An arginine on a helix of the target, small ribosomal subunit protein bS20 from Chloroflexota, marks a site that also includes lysines, asparagines and exposed isoleucines. The binder is a nanobody, and both chains are numbered sequentially, without an antibody numbering scheme. All structures and binding outcomes here are computed predictions, not measurements.

Target sequence: MSSAKSARVSERKRKKNAPLRTRAKSLITKSNRLIDENDIENAEITVSNAVIALDKAAQKGAIHKNNAARRKSRVVNKLNKVKAESQK

Starting nanobody: QVQLQESGGGLVQPGGSLRLSCAASGSSISDYFMGWYRQAPGKQRELVAAIDDDGGANYADSVKGRFTISRDNAKNTVYLQMNSLKPEDTAVYYCTASELYSVGLYWGQGTQVTVSS

This is the structural model for those sequences.
């Protein structure tokens, strides 16, 4: 009935969304590592991919839009700070 | 480990079209974010287009509507169809591959695109 169908839909959503959250988390972790290592060139690429992954996860409902916005802002600001320091 | 080889660059007149190819070897691209970046003389490198592992594409505003990124996982190749080319599209175009779940990030050697009359 409706309850069994709803449970099945919820399980399929979880299986679809777990890779989206994991992908975003992995790219954020990679971004932070590259920034900490002062690898600006590769950090820029990885941060861009992380932003894309966060936006997709939010669009698909895997994470809340406010969560995505905060994580994007945090990683972008961290990169910009290191870029400004390396230009001195 | 993936190795990337770009091709399809060249000289083209304004309004013309080119199709760039990025052939990958060493690993399947099915688990990679793929992308195209470009760098014009005296400018910083910029994102042109990116495509995730399930085919979701994103474009820089400057190329949206003119360029199309696609992937063919069976051929292990990513494409950039460039239409309505403008002189400001002149740059070296680089293919990139980013592993989804580890630290691998790979660049091709680049292919020159020149849009000039």
């Amino acid at each position: 009935m409706s309850s069994a169908k709803s449970a099945r839909v919820s399980e399929r959503k979880r299986k679809k969304n777990a890779p989206l959250r994991t992908r975003a988390k992995s790219l954020i972790t990679k971004s932070n590592r590259l920034i900490d290592e002062n690898d600006i060139e590769n950090a820029e690429i990885t941060v861009s991919n992380a932003v894309i992954a966060l936006d997709k996860a939010a669009q698909k409902g895997a994470i809340h839009k406010n969560n995505a916005a905060r994580r994007k802002s945090r990683v972008v600001n961290k990169l910009n700070k290191v870029k400004a320091e390396s230009q001195k | 480990q993936v190795q990337l080889q770009e091709s399809g660059g060249g000289l083209v007149q304004p309004g013309g079209s080119l199709r760039l190819s990025c052939a990958a070897s060493g690993s399947s691209i099915s688990d990679y974010f793929m992308g195209w970046y470009r760098q014009a003389p005296g400018k910083q490198r910029e994102l042109v287009a990116a495509i995730d592992d399930d085919g979701g594409a994103n474009y820089a505003d400057s190329v949206k509507g003119r360029f199309t990124i696609s992937r063919d996982n069976a051929k292990n190749t990513v494409y950039l169809q460039m239409n309505s080319l403008k002189p400001e599209d002149t740059a070296v175009y680089y293919c990139t591959a980013s592993e989804l779940y580890s630290v691998g990030l790979y660049w091709g050697q680049g292919t020159q695109v020149t849009v000039s009359s």

Each variant is made from, and compared with, the baseline, meaning the best design so far.

## Variant 1: S98Q

Binder S98, in CDR3, hydrogen-bonds to target K30. Following S98Q, the nanobody is predicted to bind more tightly, and this becomes the baseline. Q98 gives up K30 but hydrogen-bonds to target T46 and N49 and rests against L27 and T46. The longer amide probably reaches polar partners that serine cannot.

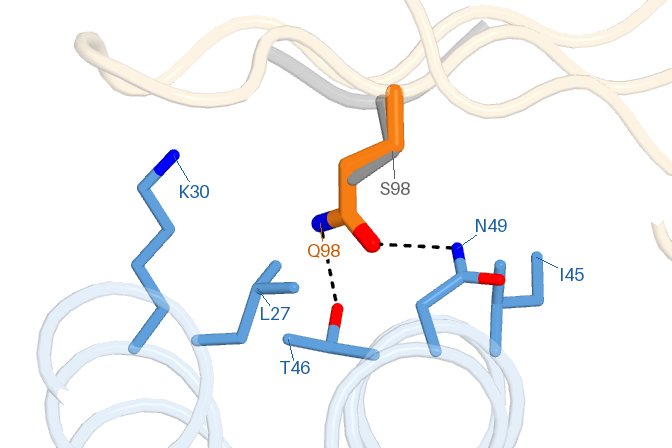
S98Q near target L27, K30, T46 and N49, with the old side chain gray, the new one orange and target residues blue. These views use one predicted model apiece and draw its polar contacts as dashes; only those that persist from model to model count as bonds in the text.

## Variant 2: N58L

In CDR2, binder N58 lies against target I52. N58L appears to help predicted binding greatly and is carried forward. Leucine covers target S48, V51 and I52, while binder L47 gains contact with S48. Burying this largely nonpolar patch under a hydrocarbon side chain likely explains the gain.

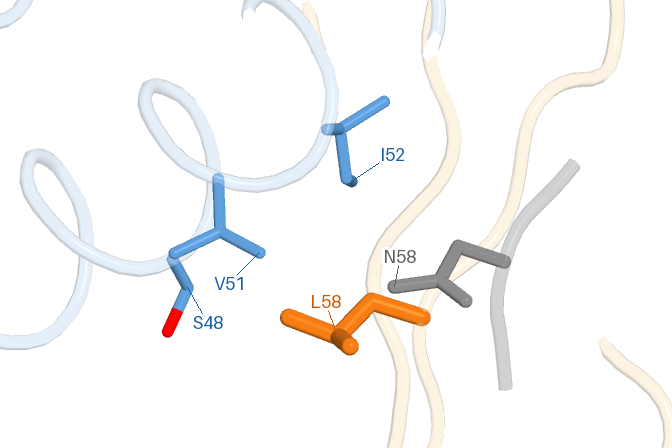
N58L beside target S48, V51 and I52.

## Variant 3: D53A

Binder D53, in CDR2, forms a salt bridge with target R23. The nanobody carrying D53A falls far short of the baseline in predicted binding. No reliable pose emerges, suggesting that this charge pair helps anchor the complex.

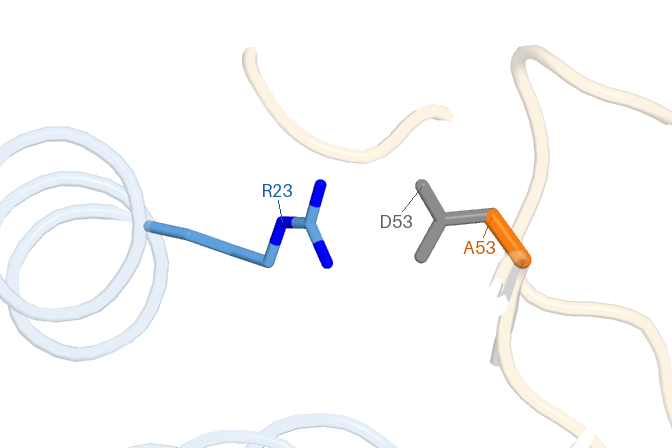
D53A and target R23, with the variant laid onto the earlier pose.

## Variant 4: S102E

CDR3 residue S102 hydrogen-bonds through its backbone to target K30. Predicted affinity after S102E stands below the baseline. The backbone bond persists, but glutamate forms no salt bridge with the lysine, and binder Y101 trades its hydrogen bond to target R23 for packing. These shifts do not clearly explain the decline.

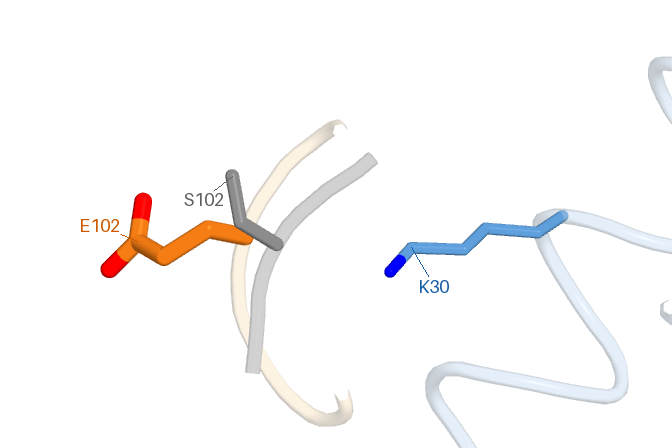
S102E beside target K30.

## Variant 5: D54N

Binder D54, in CDR2, pairs with the positive charge of target K56. Following D54N, binding is expected to be much weaker. Asparagine only grazes K56, and binder L58 loses target V51. Since the two side chains are similar in shape, the missing charge is the likely cause.

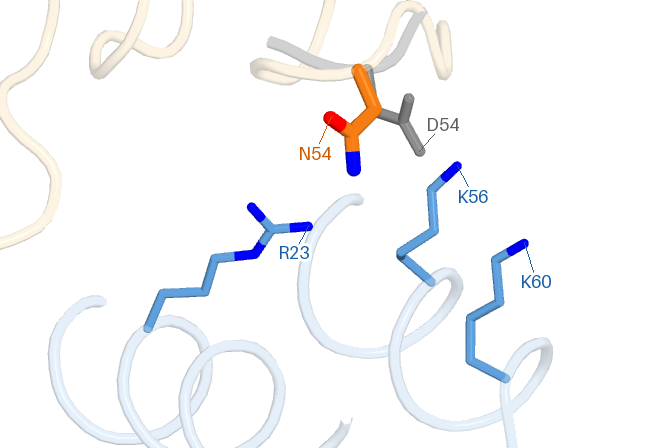
D54N near target R23, K56 and K60.

## Variant 6: L58S and Q98S

Binder L58 covers target S48, V51 and I52, while Q98 contacts I45 and hydrogen-bonds to T46 and N49. Together, L58S and Q98S appear to hurt predicted binding severely. The complex has no dependable pose. Serine is probably too short for either role, although the two effects cannot be separated.

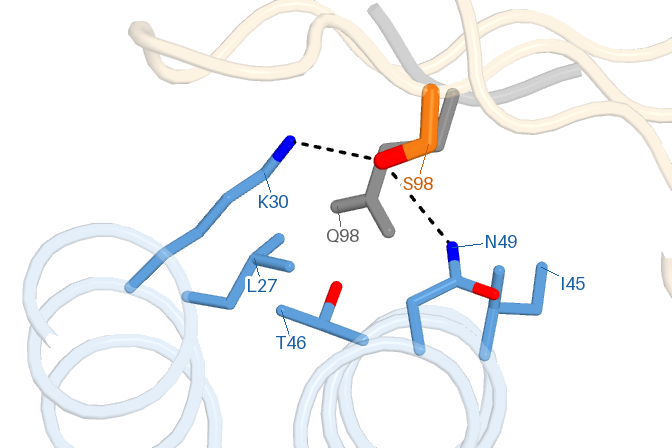
Q98S near target L27, K30, I45, T46 and N49.

## Variant 7: L105V

CDR3 residue L105 sits against target N42 and I45. With L105V, the nanobody underperforms the baseline in predicted binding. Valine touches the same residues, so the contacts offer no clear explanation, though a smaller side chain may fill the space less well.

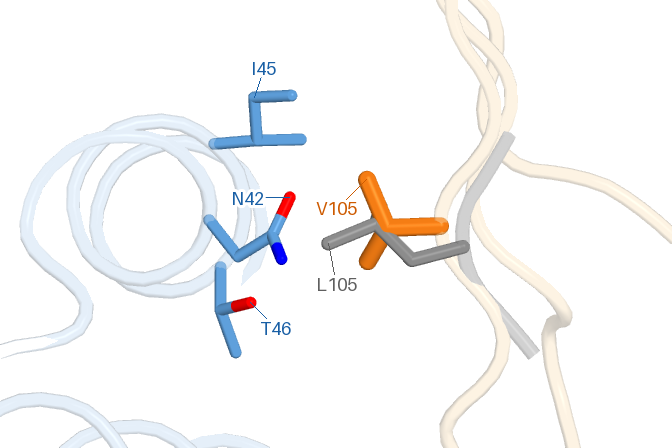
L105V beside target N42, I45 and T46.

## Variant 8: D53Y and L100K

Binder D53 and CDR3 residue L100 both meet target R23, through a salt bridge and packing respectively. Computed affinity after D53Y and L100K lies far below the baseline. No credible pose is found. Removing an acid and adding a positive charge beside arginine could both contribute, and variant 3 suggests that losing D53 would suffice.

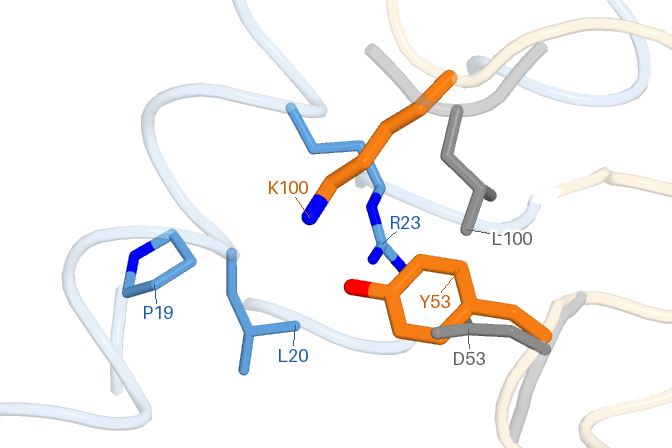
L100K and D53Y near target P19, L20 and R23, with the variant laid onto the earlier pose.

## Variant 9: L100Q and L105I

Binder L100 rests on target R23, and L105 on N42 and I45. Following L100Q and L105I, binding is predicted to tighten, and both replacements enter the baseline. Q100 still lies against R23, while I105 retains only N42. Binder D52 gains a salt bridge to R23 as Y101 loses its hydrogen bond there. The added charge pair may help, but neither replacement can be credited alone.

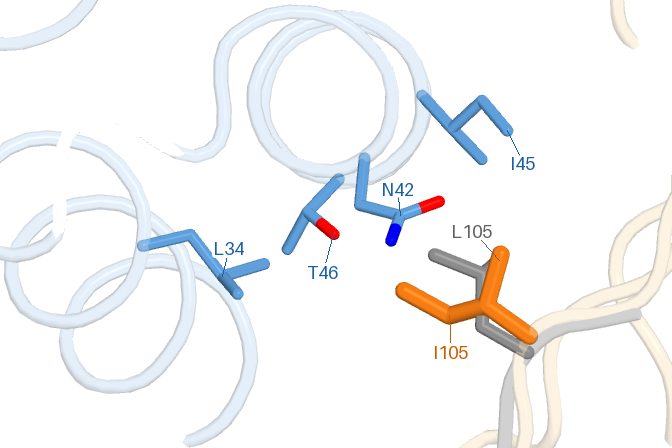
L105I near target L34, N42, I45 and T46.

## Variant 10: D52H and I105V

Binder D52, in CDR2, forms salt bridges with target R23 and K56 and touches I52, while I105 contacts N42. D52H with I105V appears to hurt predicted binding. Histidine hydrogen-bonds to target N49 and lies against I52 and A53, and valine keeps N42. Binder D54 switches its salt bridge from K56 to R23. The new contacts may not repay the lost charge, but valine at 105, unfavorable in variant 7, could share responsibility.

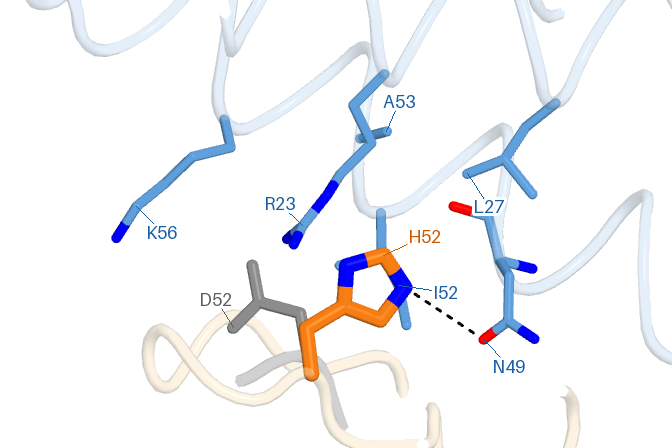
D52H among target R23, N49, I52, A53 and K56.

## Variant 11: D52T

D52T alone replaces the binder aspartate that links target R23 and K56. This nanobody trails the baseline by a wide margin in predicted binding. Threonine keeps contact with target I52 but forms neither salt bridge, and binder F33, Y37 and L58 also lose contacts. A small polar residue apparently cannot substitute for the charge.

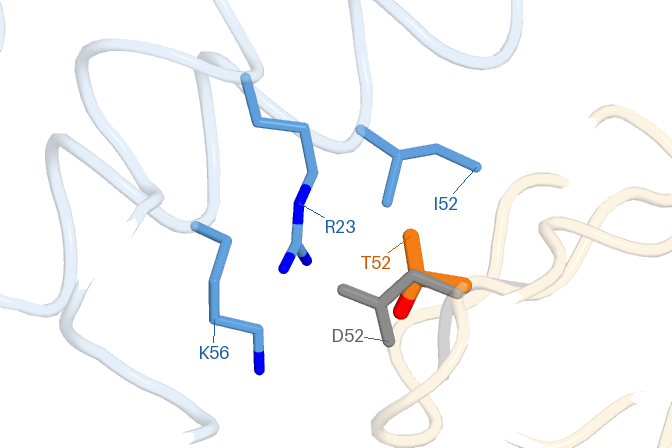
D52T near target R23, I52 and K56.

## Variant 12: L58N and Q100L

Binder L58 spans target S48, V51 and I52, and Q100 leans on R23. Modelled affinity after L58N and Q100L, which restore the starting residues, is far below the baseline. N58 reaches only I52, L100 merely brushes R23 and K30, and binder Y37 loses hydrogen bonds to target E44 and S48. Variant 2 points to the lost leucine at 58 as a likely major cause.

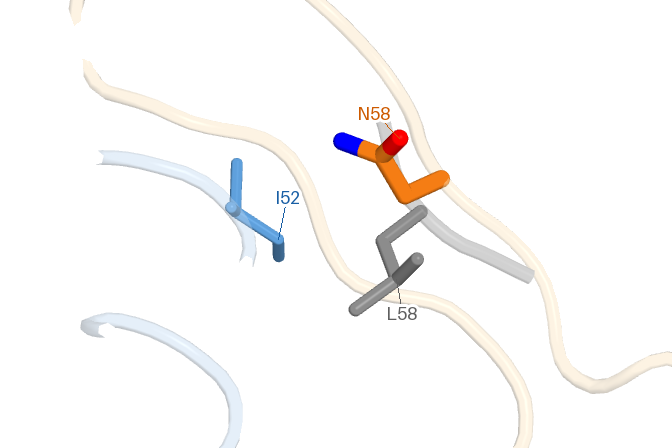
L58N beside target I52, with the old binder laid onto the new pose.

## Variant 13: Q100Y

Q100Y changes the binder glutamine lying along target R23. Following this replacement, the nanobody is expected to bind about as tightly as the baseline, which stays unchanged. Tyrosine also rests on R23. Binder V103 gains contact with target L27 and K30, while D52 loses its bridge to R23, and these changes may offset each other.

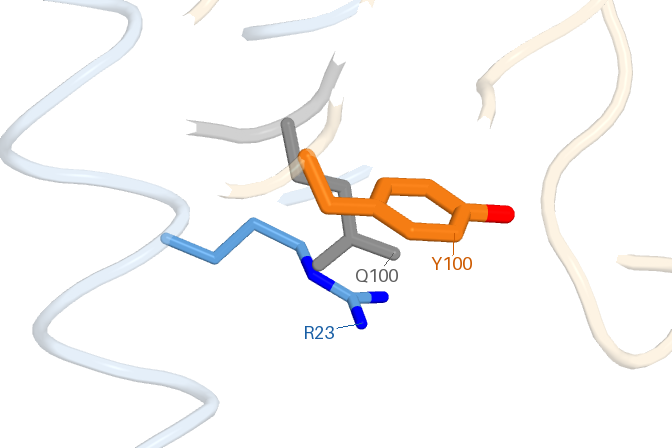
Q100Y beside target R23.

## Variant 14: D52W

Binder D52 touches target I52 and pairs with R23 and K56. D52W appears to hurt predicted binding greatly. No trustworthy pose results. Tryptophan removes the charge, as threonine does, and its bulk may also crowd the target helix.

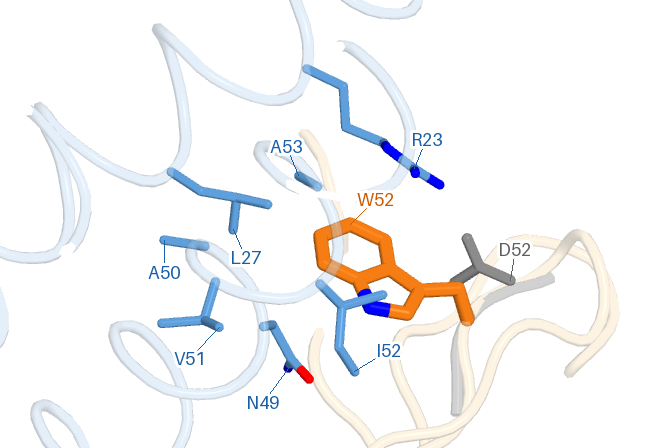
D52W near target R23, N49, I52 and K56, with the variant laid onto the earlier pose.

## Variant 15: Y101D

CDR3 residue Y101 lies against target R23. The nanobody carrying Y101D underperforms the baseline in predicted binding. Aspartate makes no lasting target contact, binder D52 loses its bridge to R23, and Q98 loses target I45. The aromatic ring probably supports the arginine in a way that a short acid cannot.

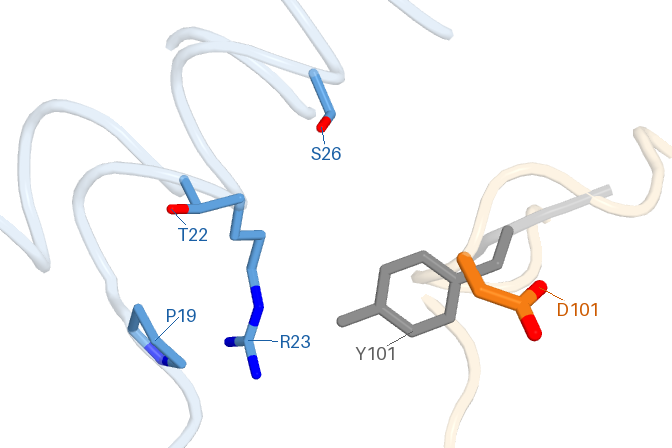
Y101D near target P19, T22, R23 and S26.

## Variant 16: D52F

D52F puts a phenyl ring in place of the binder carboxylate between target R23 and K56. Predicted affinity stands far below the baseline. The variant has no reliable pose. Every replacement tried here removes the negative charge, making that the simplest shared explanation.

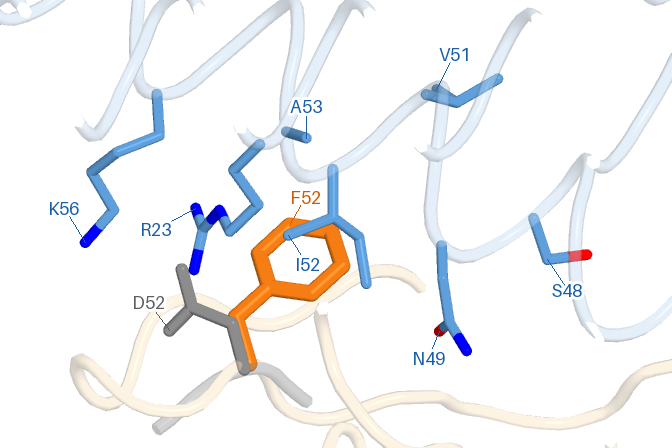
D52F near target R23, N49, I52 and K56, with the variant laid onto the earlier pose.

## Final design and target preferences

The best design is variant 9, carrying N58L, S98Q, L100Q and L105I. It has a confidently modelled interface and is predicted to bind far better than the starting nanobody.

Final sequence: QVQLQESGGGLVQPGGSLRLSCAASGSSISDYFMGWYRQAPGKQRELVAAIDDDGGALYADSVKGRFTISRDNAKNTVYLQMNSLKPEDTAVYYCTAQEQYSVGIYWGQGTQVTVSS

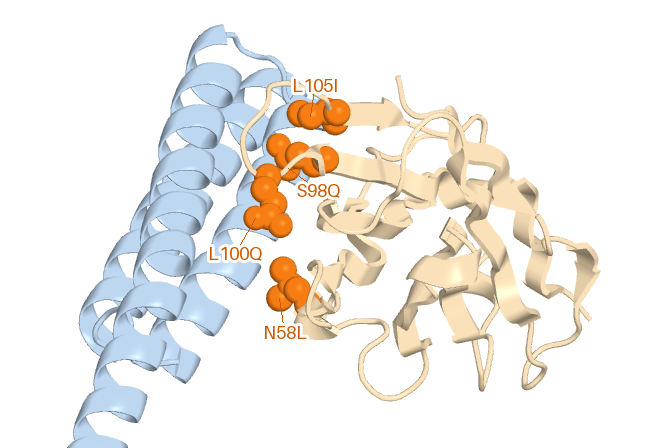
The final complex, with the target pale blue, the binder pale orange and side chains that differ from the start as orange spheres.

The predictions favor aspartates at binder positions 52, 53 and 54, facing target R23 and K56. They also favor leucine at 58 over target S48, V51 and I52, and glutamine at 98 to reach T46 and N49. Against R23, tyrosine suits binder position 101, and glutamine and tyrosine serve about equally at 100. Leucine or isoleucine is preferred at 105, beside target N42. Binder F33, Y37 and W107 add aromatic contacts along the target helices, though their importance is untested.

The predictions disfavor neutralizing any of the three CDR2 aspartates, placing a small polar residue at 58, or shrinking 105 to valine. Extra acids at 101 or 102 also lower predicted binding, so negative charge appears useful only where it can pair directly with a basic target side chain.